Q: What surface does the binder cover on its target, a type II toxin-antitoxin system RelE/ParE family toxin from Methanomicrobiales?

The target sequence is: MGLYEILVKAGAEKDITRLPYDVVPRILKKIEALSETPIPHGARKVSGTESLYRIRAGDYRIIYEVSHERRQITIVYVRHRHSAYRRL

The starting nanobody, numbered sequentially along its chain, is: QVQLQESGGGLVQAGGSLRLSCAASGYGSSTYNFAWYRQAPGKEREFVAAIESNGILKYADSVKGRFTISRDNAKNTVYLQMNSLKPEDTAVYYCAALEFAGGRISYYWGQGTQVTVSS

Here is the predicted structure of the unmutated complex.
Amino acid sequence: MGLYEILVKAGAEKDITRLPYDVVPRILKKIEALSETPIPHGARKVSGTESLYRIRAGDYRIIYEVSHERRQITIVYVRHRHSAYRRL
Amino acid sequence: QVQLQESGGGLVQAGGSLRLSCAASGYGSSTYNFAWYRQAPGKEREFVAAIESNGILKYADSVKGRFTISRDNAKNTVYLQMNSLKPEDTAVYYCAALEFAGGRISYYWGQGTQVTVSS
Repeated sequence: MGLYEILVKAGAEKDITRLPYDVVPRILKKIEALSETPIPHGARKVSGTESLYRIRAGDYRIIYEVSHERRQITIVYVRHRHSAYRRL
Repeated sequence: QVQLQESGGGLVQAGGSLRLSCAASGYGSSTYNFAWYRQAPGKEREFVAAIESNGILKYADSVKGRFTISRDNAKNTVYLQMNSLKPEDTAVYYCAALEFAGGRISYYWGQGTQVTVSS
């Protein structure tokens, strides 16, 4: 059973580079852990989608897509939870 | 992949200075943001200073005016000059690098170097 590949969309790249440095290690650790466990405990499927999920990391949410066929995780957004509410 | 090796830690009296080095190797043509973090016993890892690929410098409030981050691109080395050290600065200091390349994210940590500031 191999690890899932982690890909990052341009929007998520911008989100990560704009994070406060104090939260960066927790965010990146959560993202890295997805390669072993694509749908960890506490992950929520985004309503109305087949493959989008969200997880929490402190005050932030990580929105990502899972492709079991390609064994890939694609990070779509990393947003403060209040900002994420307005989009979901 | 990218490897980071910290050096320059040690024991120093309060008011003293140390210069930490983070030698980076094994990376390609990508751009990187570099940062120093520290972790004292029983505490969470905290941000200290960052130097971004575009030259922007950032510092935690607790170290502003005392610490200076810099980079020598020819040597692929990032430095943390720590002046006016306090016992509260005692920690293991970690270098970190964040890379975005080809739709992938990679982050790298060094193994850490101990800094101990005695009163």

A: It covers a helical patch and a neighbouring strand. Binder A35, Y37, F47, A50, E52 and K58 gather around target Y21. In the binder's CDR3 loop, L98, I105 and Y107 meet target L28, F100 lies against a helix, and G103 and R104 reach the strand. All structures and binding outcomes here come from computation, not experiment.

Q: Tell me whether the Y107→K variant gains or loses affinity for the target.

A: It is predicted to lose a great deal. Binder Y107 rests against target L28, whereas the lysine variant cannot be placed reliably. A flexible, charged side chain is plausibly a poor substitute for a ring beside leucine. The start remains the running best.

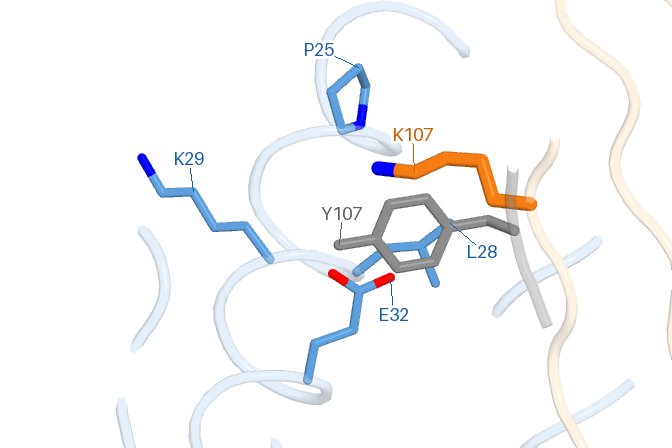
Y107→K near target P25, L28, K29 and E32, with the old side chain gray, the new one orange and target residues blue. Throughout, dashed lines are the polar contacts of just the one model drawn; the text goes by what most predictions agree on, which may be fewer bonds.

Q: Does N33→Y + A50→F bring about stronger binding than that of the running best?

A: No, predicted binding weakens. Binder N33 only grazes target Y21, while A50 sits against it. Two added rings might crowd that tyrosine, but the variant has no dependable modelled position, and neither change can be blamed alone.

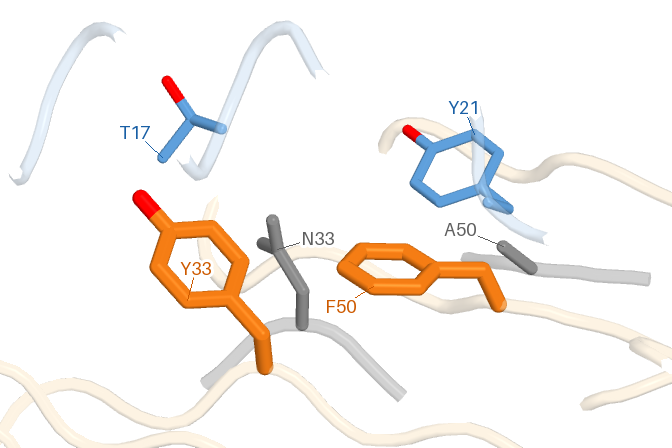
N33→Y + A50→F near target T17 and Y21.

Q: Should F100→N + R104→K be considered a downgrade from the running best?

A: Yes, a predicted downgrade. Binder F100 covers target E13, I16 and T17, while asparagine keeps only T17. Binder R104 forms a salt bridge with target E5 and leans on target L7. Lysine retains the charge but merely brushes the surface, perhaps because it lacks arginine's reach. Either change could account for the loss.

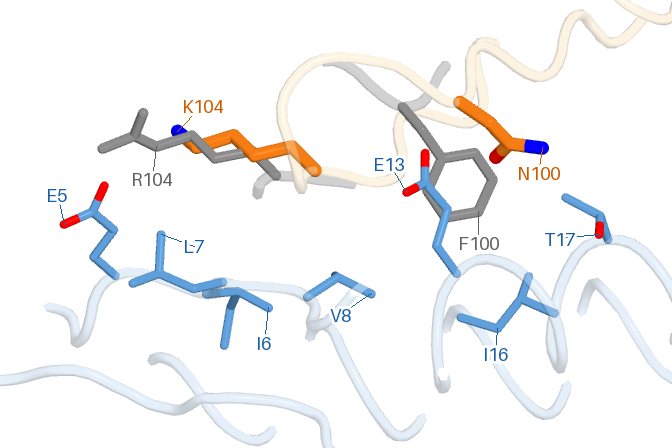
F100→N + R104→K near target E5, L7, E13, I16 and T17.

Q: What's the likely effect of G103→Y + Y107→P?

A: Likely a loss in binding. The backbone of binder G103 hydrogen-bonds to that of target V8, and tyrosine trades this for contact with target L7. Proline still touches target L28, but the salt bridge to target E5 and a hydrogen bond to target D22 disappear. Both changes restrict the backbone, which may distort the loop.

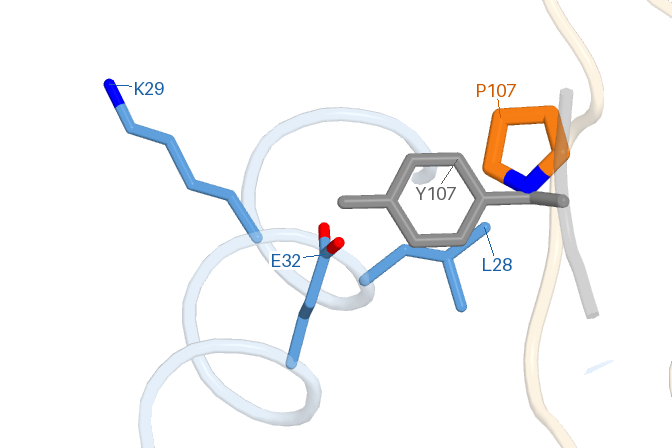
Y107→P near target L28, K29 and E32.

Q: Would the F100→Y variant be a stronger or a weaker candidate for binding?

A: Neither; it seems equivalent in the predictions. Tyrosine stays against target T17 but gives up target E13 and I16, suggesting that an aromatic residue here need not make all of phenylalanine's contacts. The change is not kept.

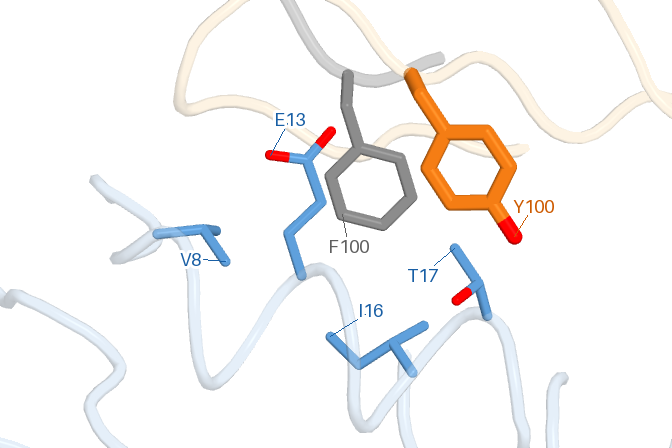
F100→Y near target V8, E13, I16 and T17.

Q: Tell me whether A50→S + Y107→R gains or loses affinity.

A: Predicted affinity falls sharply. The original residues touch target Y21 and L28 respectively, but no trustworthy arrangement emerges for the variant. The result echoes the lysine variant and suggests that positive charge suits binder position 107 poorly, although serine may contribute.

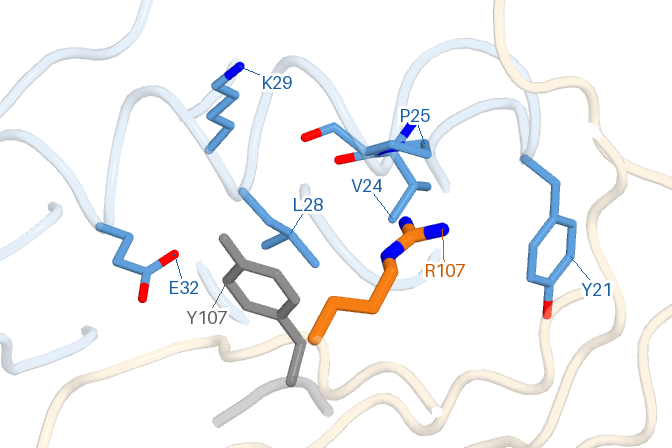
Y107→R, laid onto the earlier design's pose, near target P25, L28, K29 and E32.

Q: Does S106→N bring about stronger binding?

A: Yes, stronger binding is predicted, and this variant becomes the running best. Neither serine nor asparagine holds a lasting contact with the target. Next door, binder I105 moves from target I16 to target I31, so the change may act indirectly, adjusting how the loop sits among hydrophobic side chains.

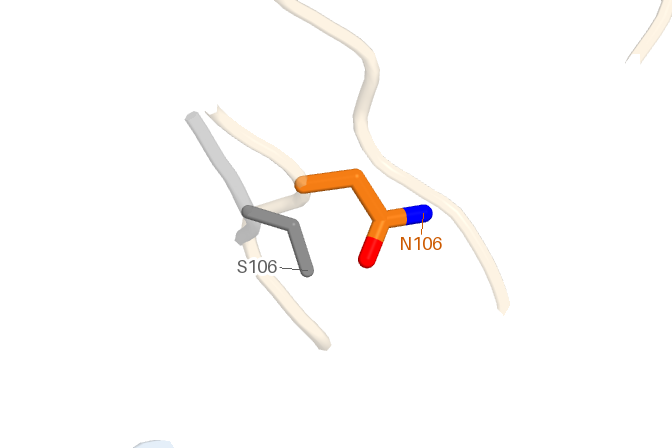
S106→N, with no target residue close enough to draw.

Q: Is S29→F a downgrade from that running best?

A: No, a predicted upgrade, carried forward alongside S106→N. This CDR1 position makes no stable target contact with either side chain. Binder E52 loses its packing against target Y21, and the contacts do not explain the gain.

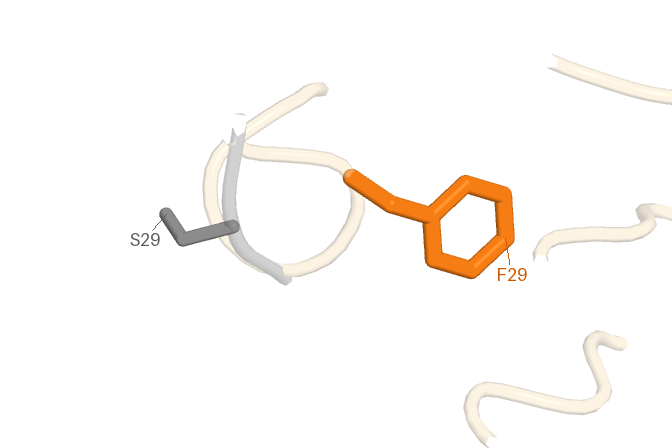
S29→F, with no target residue within drawing range.

Q: What's the likely effect of A35→S + A50→V?

A: Likely no real change, so the running best stands. Both alanines touch target Y21. Serine lets go of it while valine stays in contact, which suggests room for a modestly larger hydrophobic group at binder position 50.

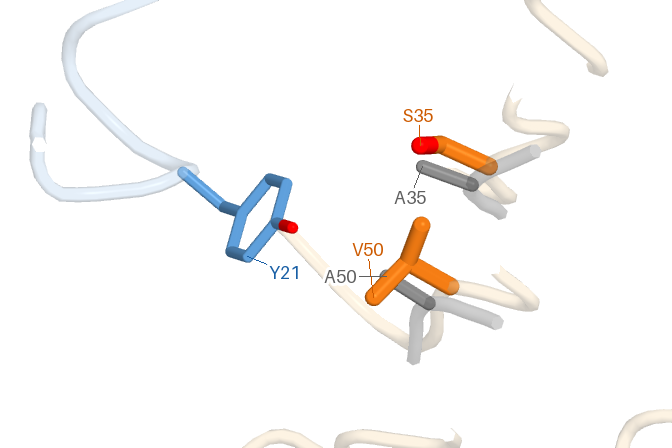
A35→S + A50→V near target Y21.

Q: Would L98→V make a stronger or a weaker candidate?

A: Much weaker, according to the prediction. Binder L98 reaches target L28, but valine, a carbon shorter, has no persistent target contact. Binder I105 also loses target I31. A new salt bridge between binder E44 and target R26 does not compensate. Leucine's length appears to help hold this hydrophobic cluster together.

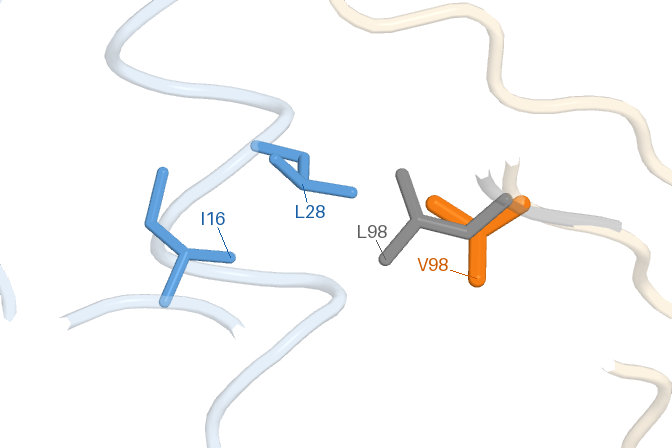
L98→V near target I16 and L28.

Q: Tell me whether I56→R gains or loses affinity.

A: Neither; computed affinity is essentially unchanged, and isoleucine stays. Neither residue at this CDR2 position engages the target consistently, so the added charge presumably has no partner there.

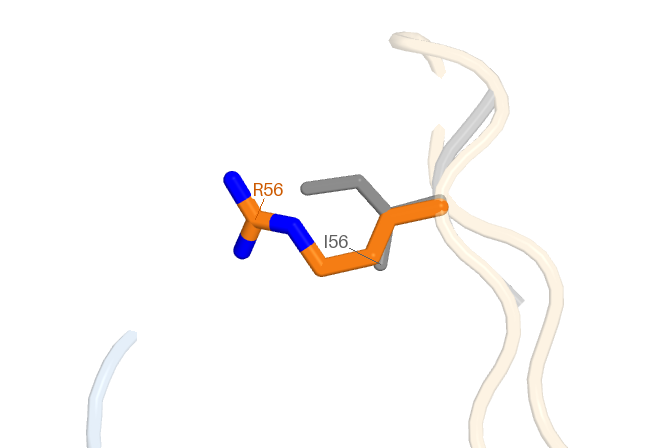
I56→R, with no target residue near enough to show.

Q: Does N54→D + E99→N bring about stronger binding than the running best?

A: Yes, modelled binding strengthens, and both changes join the running best. Neither position has a steady hold on the target before or after. Elsewhere, binder E52 regains its packing against target Y21, and binder Y107 adds target P25. Adding a negative charge in CDR2 and removing one in CDR3 may settle the loops, but the two effects cannot be separated.

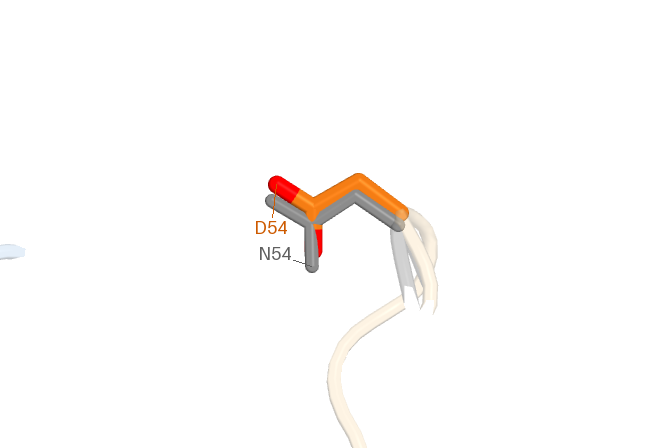
N54→D, with no target residue close enough to draw.

Q: Should Y107→F be considered a downgrade?

A: No, it is predicted to be a lateral move, and tyrosine stays. Phenylalanine lies against target P25 and L28 just as tyrosine does. Since only the hydroxyl is removed, the ring appears to be the useful part.

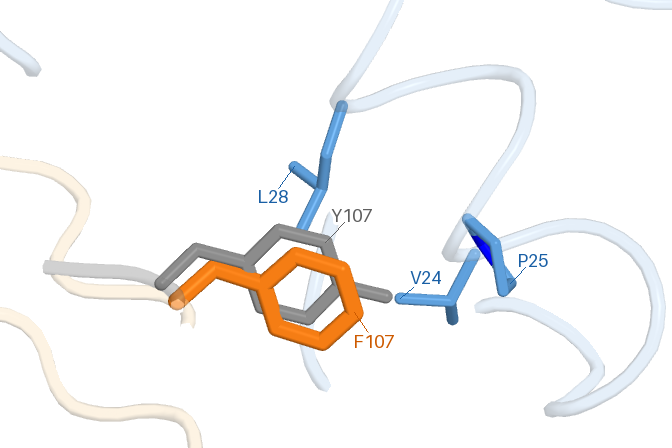
Y107→F near target V24, P25 and L28.

Q: What's the likely effect of F100→N + I105→L?

A: Likely a large loss in binding. Asparagine touches target E13 and hydrogen-bonds to its backbone, but leaves target I16 and T17. Leucine keeps isoleucine's partners, target V8, L28 and I31, yet binder L98 loses target L28 and binder Y107 loses target P25. Both variants containing F100→N fare poorly, which hints that the ring matters, though neither isolates it.

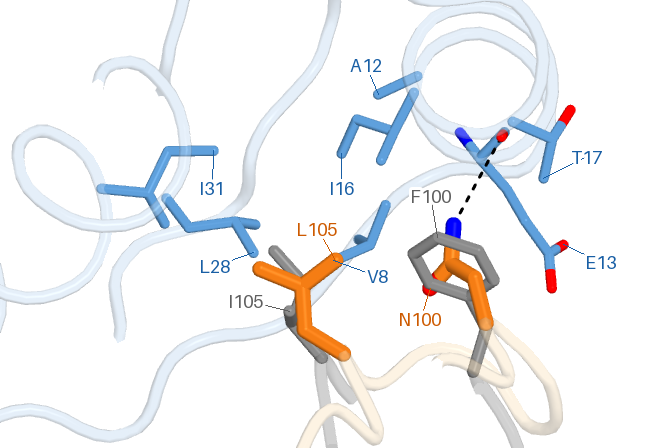
F100→N + I105→L near target V8, E13, I16, T17, L28 and I31.

Q: Would G102→S make a stronger or a weaker candidate?

A: Neither; it is modelled as equivalent and is not kept. Neither residue settles against the target, and the loop seems to accommodate a small side chain here.

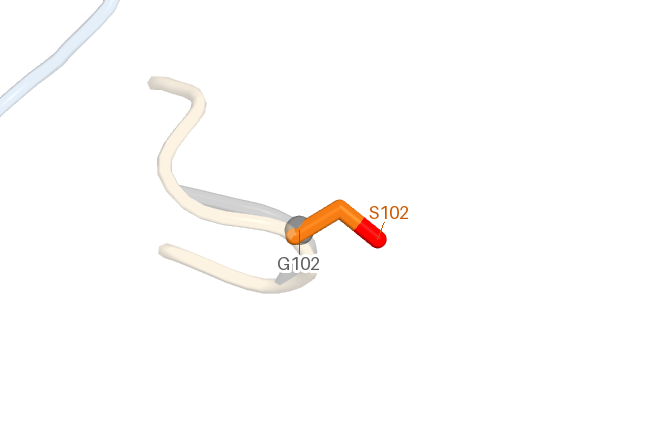
G102→S, with no target residue within drawing range.

Q: Tell me whether G103→W + Y107→V gains or loses affinity.

A: It is expected to lose heavily. Tryptophan preserves the backbone hydrogen bond to target V8 and adds packing against target L7, V8 and K9. Valine keeps target L28 but drops target P25, while binder L98 and F100 lose target L28 and E13 respectively. Extra contact on the strand apparently cannot offset a poorer fit on the helices.

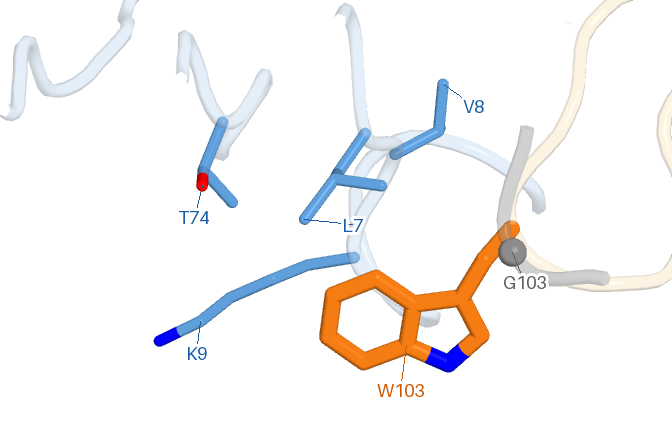
G103→W near target L7, V8, K9 and T74.

Q: Does I56→S bring about stronger binding?

A: No; predicted binding matches the running best, which stays. Like isoleucine and arginine, serine forms no lasting target contact here. This position seems indifferent to whether its side chain is hydrophobic, charged or polar.

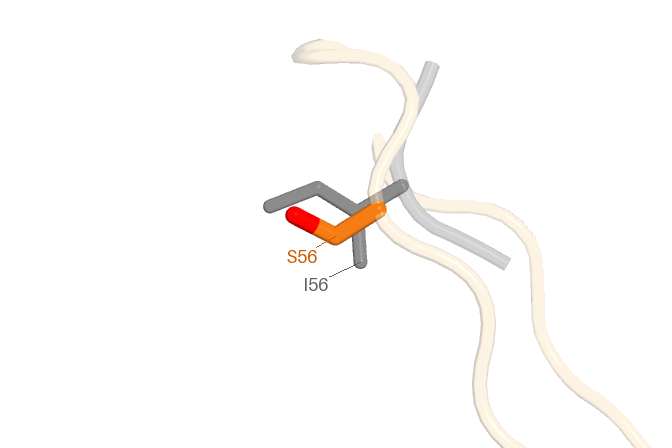
I56→S, with no target residue near enough to show.

Q: Is K58→S a downgrade from the running best?

A: No, essentially a lateral move in the predictions, and lysine is retained. Serine still touches target Y21, although binder A35 and E52 stop packing against it. Lysine's length and charge therefore look dispensable.

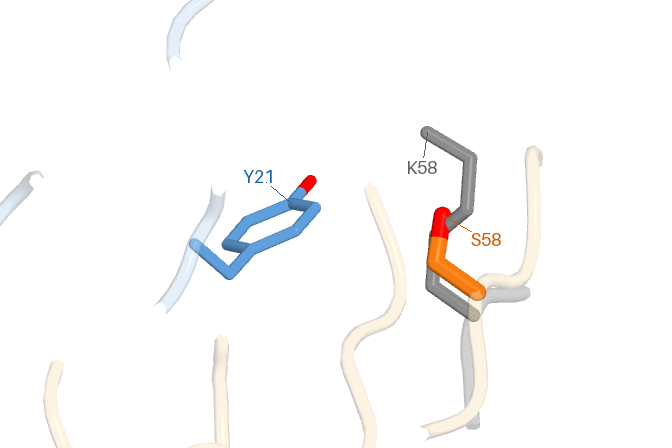
K58→S near target Y21.

Q: What's the likely effect of A50→Y + Y107→V?

A: Likely a steep loss in binding. The new tyrosine touches target Y21, but binder A35 and E52 lose their contacts with it, including E52's hydrogen bond, which suggests crowding. Valine again holds target L28 without target P25. Either change, or both, could be responsible.

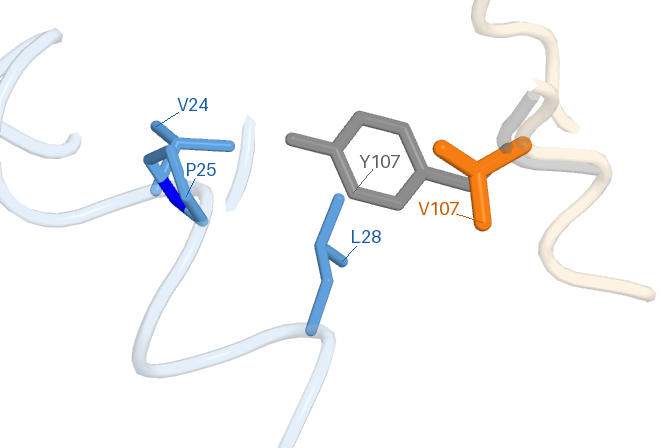
Y107→V near target V24, P25 and L28.

Q: Which variant ranks highest overall?

A: The one carrying S29→F + N54→D + E99→N + S106→N. Its predicted binding is far better than the start's, and its interface is modelled with confidence. None of the changed residues contacts the target steadily, so their benefit is presumably indirect.

Its sequence is: QVQLQESGGGLVQAGGSLRLSCAASGYGFSTYNFAWYRQAPGKEREFVAAIESDGILKYADSVKGRFTISRDNAKNTVYLQMNSLKPEDTAVYYCAALNFAGGRINYYWGQGTQVTVSS

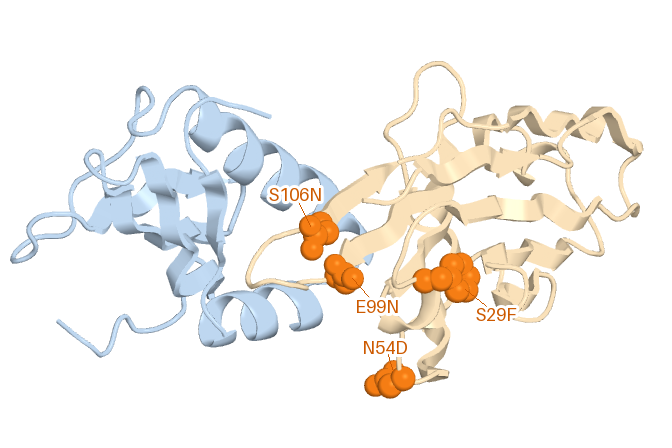
The whole final complex, with the target pale blue, the binder pale orange and side chains that differ from the start as orange spheres.

Q: What does this target want from a binder?

A: The predictions favor hydrophobic cover around target L28: leucine at binder position 98, isoleucine at 105, and tyrosine or phenylalanine at 107. They also favor an aromatic ring at binder position 100, against target T17. Along the strand, the best variant keeps binder G103 for its backbone hydrogen bond to target V8, and binder R104 for its salt bridge to target E5.

Around target Y21, they favor a small side chain at binder position 50, with binder E52 supplying a hydrogen bond. Framework residues Y37, F47 and W109 complete the cover of target Y21, D22 and P25, although no variant tests them. Binder positions 56, 58 and 102 appear tolerant.

The clearest things to avoid are shortening binder L98 and replacing the ring at 107 with a positive charge. Bulky rings at binder positions 50 or 103, asparagine at 100, and valine or proline at 107 also look unfavorable, but those warnings rest on paired changes.